Fitting a nanobody to a winged helix domain

The site on this ArnR1-like winged helix-turn-helix domain-containing protein from Pyrobaculum poses a problem of mixed chemistry. Aromatic and aliphatic side chains lie beside a glycine-containing loop, with acids and bases close around them. A binder has to cover the oily parts without stranding a charge or burying a backbone group that needs a hydrogen bond.

The target sequence: MIDVKDLASRITVADVAVLAVLFAYGGELAEGDLLYHVSKLGYDAELRYLWELKLVEFDAGYWRLTRRGVELLEAVDDVMKLFDRAKIRERIKAKK

The starting nanobody: EVQLVESGGGLVQAGGSLRLSCVASGIDASNYLIAWYRQPPGNERDWVATIFRTLTSLADSVKGRFTVSRDNAKNTLYLQMNSLEPEDTATYYCWDVNAKIWGQGTLVTVSS

This is the structural model for those sequences.
């Protein structure tokens, strides 16, 4: 099982964006397409680092989200839902 | 051996609904990264949706009309297709991303 706290201290928002793009396009993309979509989000990520962490794999010209990588993405999504609740409460307070 | 079998395709009028199934065998699909693709006649396969546990993503062209879900007891993934348009006509496939295995496909034809 992946330790989200350990990984969170070692990866960036740009790294998460790579995983999210892969998920959003069917779990795999050719390198050129992957980098294009990530750059359109405003990020520049190091694919080799994600590969070393076993969050992605490379095969036959395609980068592919691993089971470990999608589990990290799921954990990040769960955390982001908590942020959305907190931001909603702050917005309600600010309007008063 | 891992196999994915799609079903539920057929002929439907525009505005109608269909639910496609992807039954997995040889694996427990509840923890697998699965994508739905479709191939319109004479065209390349287009990504439709991705699902992993409760995490889902849908192509912009189907957002609001299609949803994905699963039934772990039946080892089955679903693609619920509502408000169908003729442009949704395609053979629909499920794809196990990590095993790199396609199903055989199920044809959906949407008539005007």
């Amino acid at each position: 099982m992946i330790d989200v706290k350990d990984l969170a201290s070692r990866i960036t928002v740009a790294d998460v964006a790579v995983l999210a793009v892969l998920f959003a396009y069917g779990g795999e993309l050719a390198e050129g397409d992957l980098l294009y979509h990530v750059s359109k989000l405003g990020y520049d990520a190091e694919l080799r680092y994600l590969w070393e962490l076993k969050l992605v794999e490379f095969d036959a010209g395609y980068w592919r989200l691993t089971r470990r990588g999608v589990e990290l993405l799921e954990a990040v999504d769960d955390v982001m839902k908590l942020f959305d609740r907190a931001k909603i409460r702050e917005r309600i307070k600010a309007k008063k | 051996e891992v196999q994915l079998v799609e079903s539920g395709g057929g002929l439907v009028q525009a505005g109608g609904s269909l639910r496609l199934s992807c039954v997995a065998s040889g694996i427990d699909a509840s923890n697998y990264l699965i994508a739905w693709y479709r191939q319109p006649p004479g065209n390349e396969r287009d990504w439709v949706a991705t699902i992993f546990r409760t995490l889902t993503s849908l192509a912009d062209s189907v957002k609001g009309r299609f949803t994905v879900s699963r039934d772990n007891a039946k080892n089955t993934l679903y693609l619920q297709m509502n408000s169908l348009e003729p442009e949704d006509t395609a053979t629909y496939y499920c794809w196990d991303v990590n095993a790199k295995i396609w199903g055989q496909g199920t044809l959906v034809t949407v008539s005007s």

Numbering runs sequentially along each chain and does not follow an antibody scheme. All structures and binding changes here came from a prediction model's assessment of each interface, and none was measured. Each candidate was built on the best design so far, called the working design, and compared with it.

The first candidate was T54Q, in the binder's CDR2, where threonine only grazed the target's E74. Predicted affinity held steady, and the working design stayed as it was. The glutamine found no lasting partner, suggesting that this position contributed little.

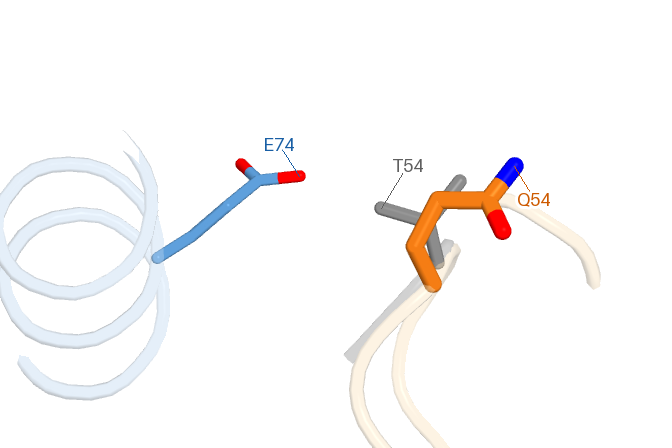
T54Q near the target's E74, with the old side chain in gray, the new one in orange and target residues in blue. In every panel, a dashed line is a polar contact in that particular model; the discussion ignores those that don't recur across predictions.

Next came I51P+F52M+R53L, also in CDR2. I51 brushed the target's F23, F52 lay against R67, V70, E71 and E74, and R53 formed salt bridges with E71 and E74. This form was predicted to perform far worse than the working design, and it could not be placed reliably on the target. Losing an aromatic ring, removing a charge or constraining the backbone with proline could each have been responsible.

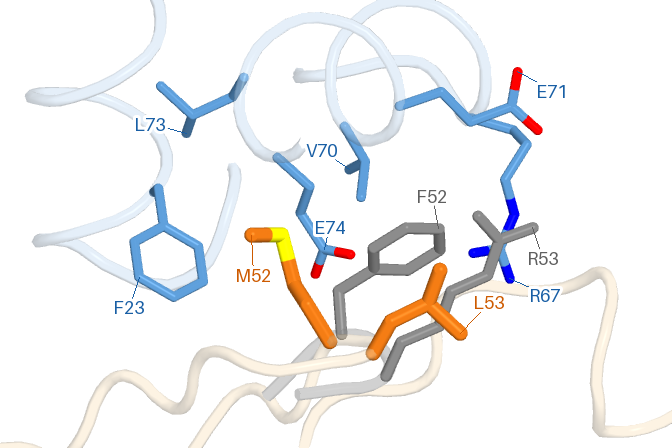
F52M and R53L with the target's F23, R67, V70, E71, L73 and E74.

S57A changed a CDR2 serine resting against the target's F23. The computed call was better, and the edit was carried forward. Alanine kept F23 and reached the target's A24, while the binder's L33 picked up V70. A methyl group probably suited these nonpolar neighbors better than a hydroxyl, which is costly to shield from water without a partner.

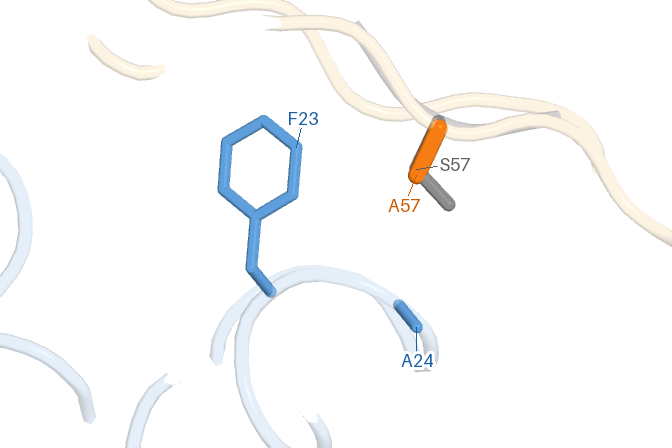
S57A beside the target's F23 and A24.

K100S shortened a CDR3 lysine that paired with the target's D59 and lay along R64, despite their like charges. Introduced into this binder, it was a predicted setback and was dropped. Serine hardly reached R64, the salt bridge vanished, and the binder's L33, A35 and F52 also lost contacts. Both length and positive charge may have mattered here.

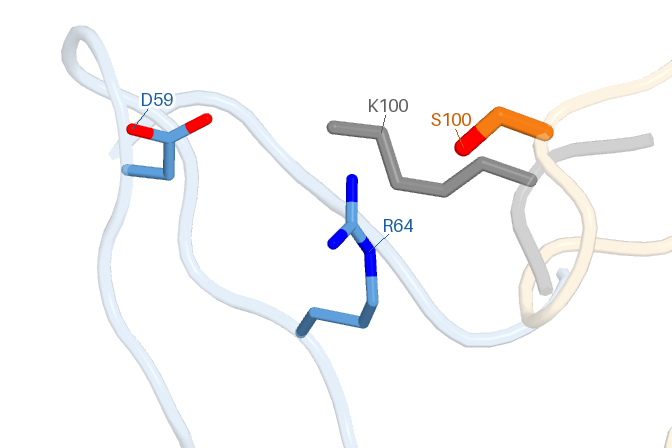
K100S with the target's D59 and R64.

T50Y+F52H+V97S spanned CDR2 and CDR3. T50 touched the target's F23 and hydrogen-bonded to the backbone of F23 and G26, F52 covered V70, E71 and E74, and V97 sat against G27 and R64. The variant's modelled binding was far weaker than the working design's, with no trustworthy placement to inspect. Tyrosine may have crowded the target's backbone, but the other edits also traded away nonpolar surface, so the cause remained open.

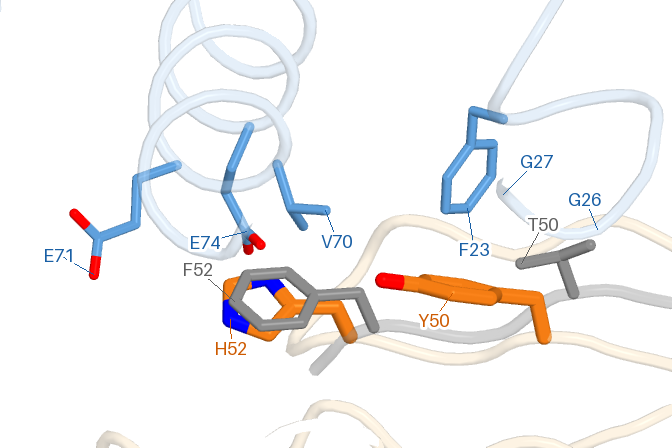
T50Y and F52H with the target's F23, G26, G27, V70, E71 and E74.

N98F replaced a CDR3 asparagine that hydrogen-bonded to the backbone of the target's L65. The binder's predicted hold was stronger, and this became the working design. Phenylalanine gave up that bond and settled against T66 and R67. Elsewhere, the binder's framework Y37 gained a hydrogen bond to the backbone of Y25, while L33 lost V70. The ring plausibly paid its way by covering the threonine and the long arginine side chain.

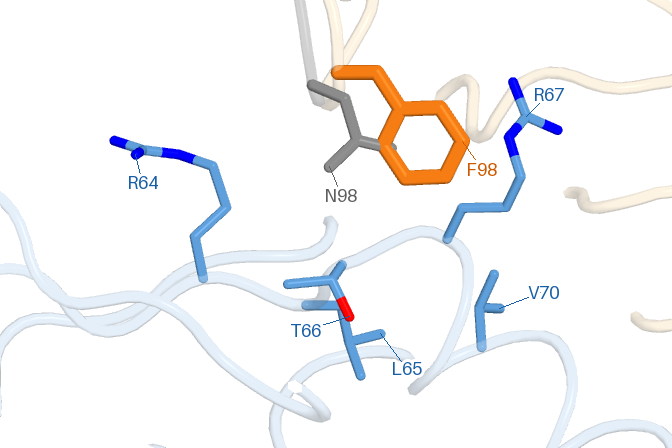
N98F beside the target's R64, L65, T66, R67 and V70.

L33W+F52R+W95R+V97T involved all three CDRs. L33 met the target's F23 and L65, F52 lay over V70, E71 and E74, W95 skimmed G26 and E28, and V97 touched G27 and R64. Predicted affinity declined, and the edits were discarded. W33 reached additional residues, and R52 bridged to E74 but sat near the like-charged R67. Neither R95 nor T97 held a contact, and the binder's N31 and Y37 lost their hydrogen bonds. The gains apparently did not offset the losses, though no single edit could be blamed.

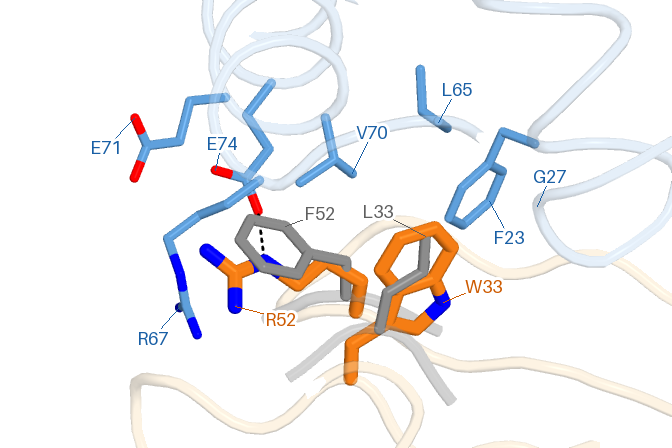
L33W and F52R with the target's F23, G27, L65, R67, V70, E71 and E74.

K100R swapped one base for another. In the current model, the lysine lay along the target's R64 without its earlier bridge to D59. The arginine form performed on a par with the working design in the prediction and was not kept. It stayed against R64 and formed a salt bridge with E28, while the binder's Y37 lost its contacts with Y25 and G26. These changes may have cancelled out.

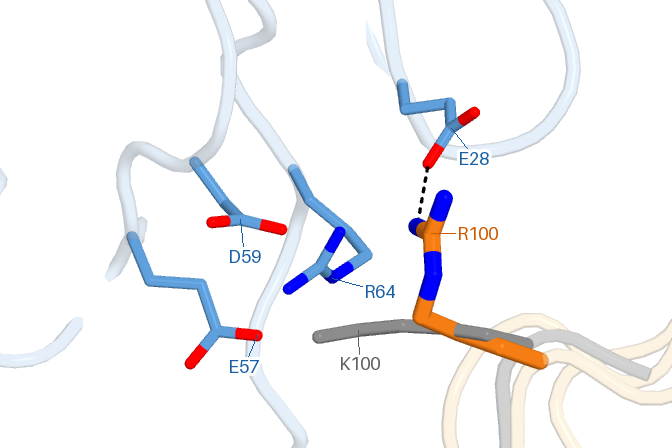
K100R among the target's E28, E57, D59 and R64.

In N31D+T50Y+F98Y, the original N31 in CDR1 used its backbone to hydrogen-bond to the target's R67, T50 bonded to the backbone of F23 and G26, and F98 rested on T66 and R67. The computed call was far worse, and no dependable binding arrangement emerged. T50Y had now appeared in both this collapse and an earlier one, making it a suspect, although it was never tested alone.

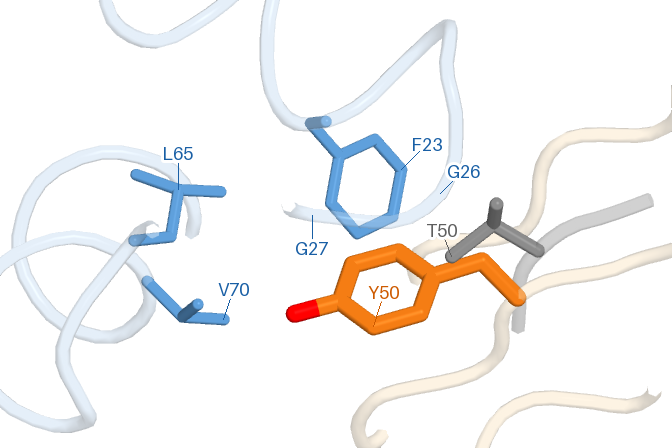
T50Y with the target's F23, G26, G27, L65 and V70.

Y32H+T50I+T56S combined a change to that same hydrogen-bonding threonine with edits at Y32, which grazed the target's R67, and T56, which grazed F23. The combination was a neutral change for predicted binding and was set aside. H32 and S56 remained marginal. I50 fitted against F23 and G26 without the hydrogen bonds, and the binder's A35 and Y37 lost contacts. Isoleucine branches near the backbone just as threonine does, so compact shape may have mattered more here than the hydroxyl.

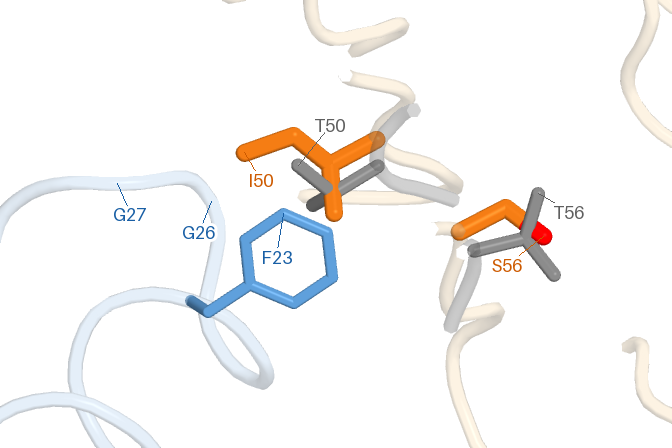
T50I and T56S with the target's F23, G26 and G27.

T54S+L58Y+V97H+K100R followed. T54 lightly touched the target's E74, L58 had no regular partner, V97 met G27 and R64, and K100 ran alongside R64. Modelled binding was stronger than the working design's, and all four edits were adopted. H97 kept valine's contacts and added a hydrogen bond to the backbone of L65, while R100 bridged to D59. S54 only brushed E74 and K81, and Y58 stayed clear of the target. The binder's framework W47 gained a hydrogen bond to the backbone of A24, and L33 exchanged L65 for V70. Since K100R alone had been neutral, histidine's new bond was an attractive explanation, but no variant isolated it.

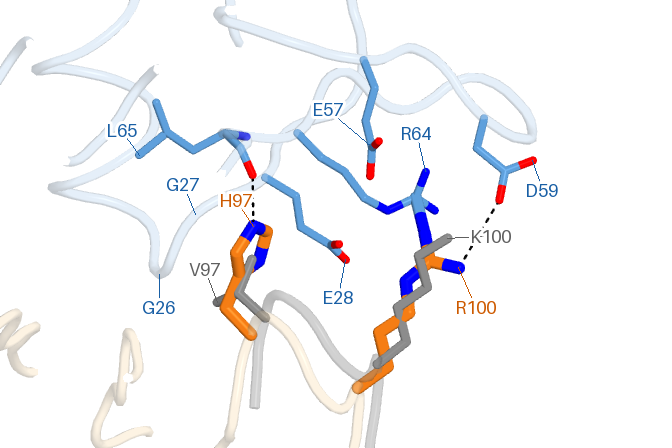
V97H and K100R with the target's G26, G27, E28, E57, D59, R64 and L65.

N31D was then tried by itself, at the residue whose backbone bonded to the target's R67. The binder's predicted hold was unchanged, so asparagine stayed. Aspartate made the same bond and no salt bridge, as might be expected of a contact that did not use the side chain. This also made N31D an unlikely cause of the earlier collapse.

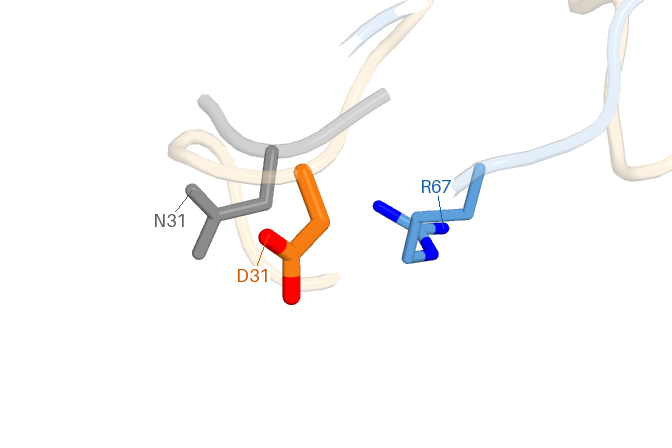
N31D beside the target's R67.

F52K put a charge in place of the ring that now lay against the target's F23, V70, E71 and E74. Predicted affinity fell sharply, and phenylalanine was retained. Lysine still touched F23 and V70 and formed a salt bridge with E74, but the binder's neighboring R53 lost its bridge to E71, and R100 switched from D59 to E28. A thin, charged chain was probably a poor cover for this partly oily patch, and it may have competed with R53 for the acids.

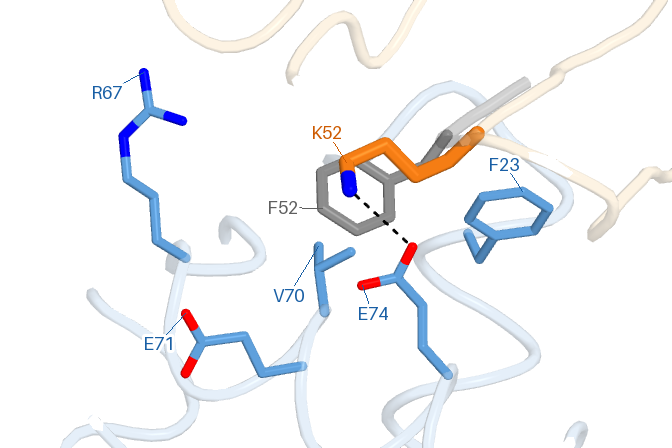
F52K with the target's F23, R67, V70, E71 and E74.

Y32A+T56I+A99N changed a peripheral residue in each CDR. Y32 skimmed the target's R67, T56 skimmed F23, and A99 had no consistent contact. This form was predicted to perform better than the working design and replaced it. A32 and N99 made no lasting contacts, and I56 still only grazed F23. The binder's R53 moved snugly against E71, while F52 lost E74. These small shifts did not explain the gain.

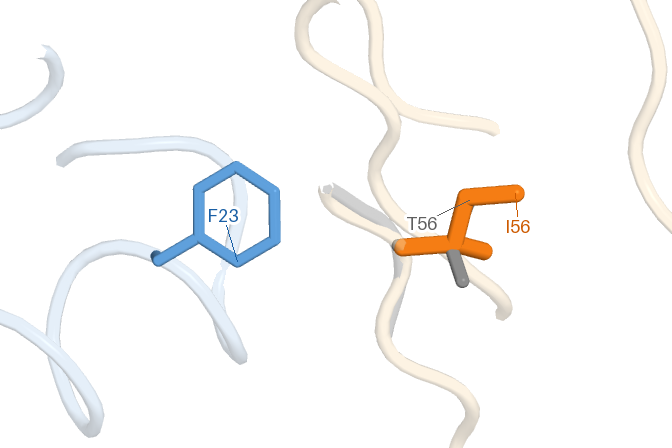
T56I near the target's F23.

A35L+T50W+R100W introduced larger side chains. A35 in CDR1 hardly touched the target's G26, T50 bonded to the backbone of F23 and G26, and R100 now bridged to both E57 and D59 while lying along R64. The computed call was far worse, and nothing was kept. L35 pressed against G26, and W50 spread over F23, G26, G27 and L65 but kept only the hydrogen bond to F23. W100 touched D59 and R64 without salt bridges, and the binder's Y37 and W47 lost their existing backbone bonds, though W47 found another at Y25. Crowding at the loop and the missing charge were both plausible causes.

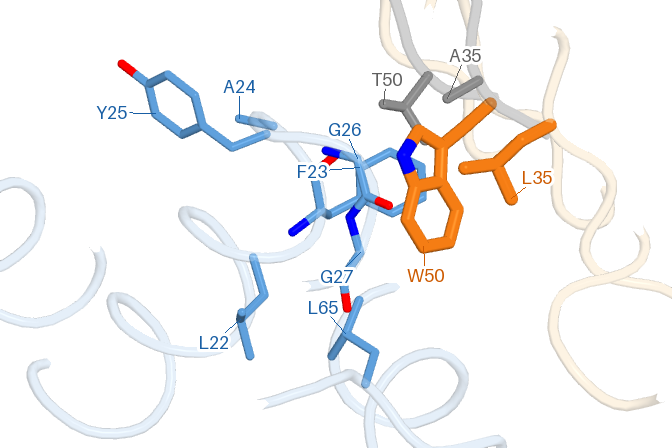
A35L and T50W against the target's stretch from L22 to G27, along with L65.

L55N made a polar substitution at a CDR2 leucine that nestled against the target's F23, L73 and D77. It was a setback for predicted binding, and leucine stayed. Asparagine retained only F23. Its amide, though not much smaller than leucine's side chain, was presumably a poorer match for the hydrophobic surface extending to L73.

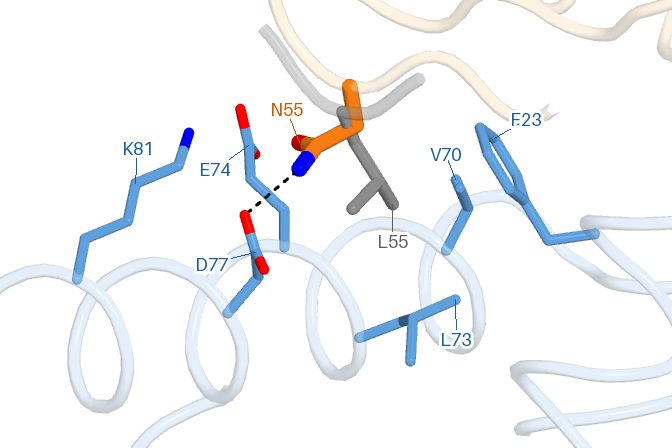
L55N with the target's F23, V70, L73, E74, D77 and K81.

In L33P+I56V+R100N, the original L33 touched the target's F23 and V70, I56 brushed F23, and R100 paired with E57 and D59 beside R64. Modelled binding was far weaker than the working design's, and the edits were rejected. P33 kept only V70, V56 remained marginal, and N100 lost steady contact altogether. The binder's W95 also lost a hydrogen bond to the backbone of G26. Losing the base at position 100 fitted the earlier K100S result, though proline may also have distorted CDR1.

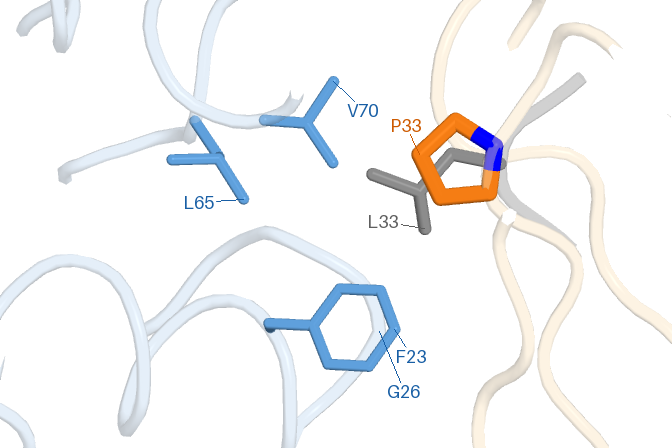
L33P with the target's F23, G26, L65 and V70.

The best design overall carried Y32A+T54S+T56I+S57A+L58Y+V97H+N98F+A99N+K100R. It was predicted to bind far better than the starting nanobody, with a confidently modelled interface.

Its sequence: EVQLVESGGGLVQAGGSLRLSCVASGIDASNALIAWYRQPPGNERDWVATIFRSLIAYADSVKGRFTVSRDNAKNTLYLQMNSLEPEDTATYYCWDHFNRIWGQGTLVTVSS

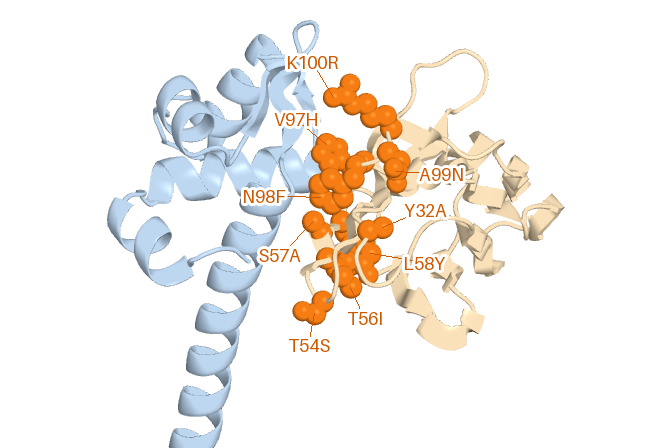
The final complex, with the target in pale blue, the binder in pale orange and side chains that differ from the start as orange spheres.

For this target, the predictions favored nonpolar cover over F23 and the neighboring V70 and L73, supplied by the binder's L33, F52, L55 and A57. Single edits supported phenylalanine over lysine at 52, leucine over asparagine at 55 and alanine over serine at 57. They also favored an aromatic ring at binder position 98, against the target's T66 and R67.

The target's backbone from F23 to G26 took hydrogen bonds from the binder's Y37, W47, T50 and W95, while H97 bonded to the backbone of L65. Position 50 appeared to need a compact side chain, either threonine or isoleucine. Every candidate with a large aromatic there fared far worse in the predictions, although each carried other edits.

Positive charge was favored beside the acids, with a long base at binder position 100 reaching toward the target's E57 and D59. The binder's R53 paired with E71 and E74, though its contribution was never isolated. The predictions argued against putting charge or polarity on the oily center, crowding the glycine loop or removing the base at 100, even when the replacement brought a new salt bridge or covered more of the target.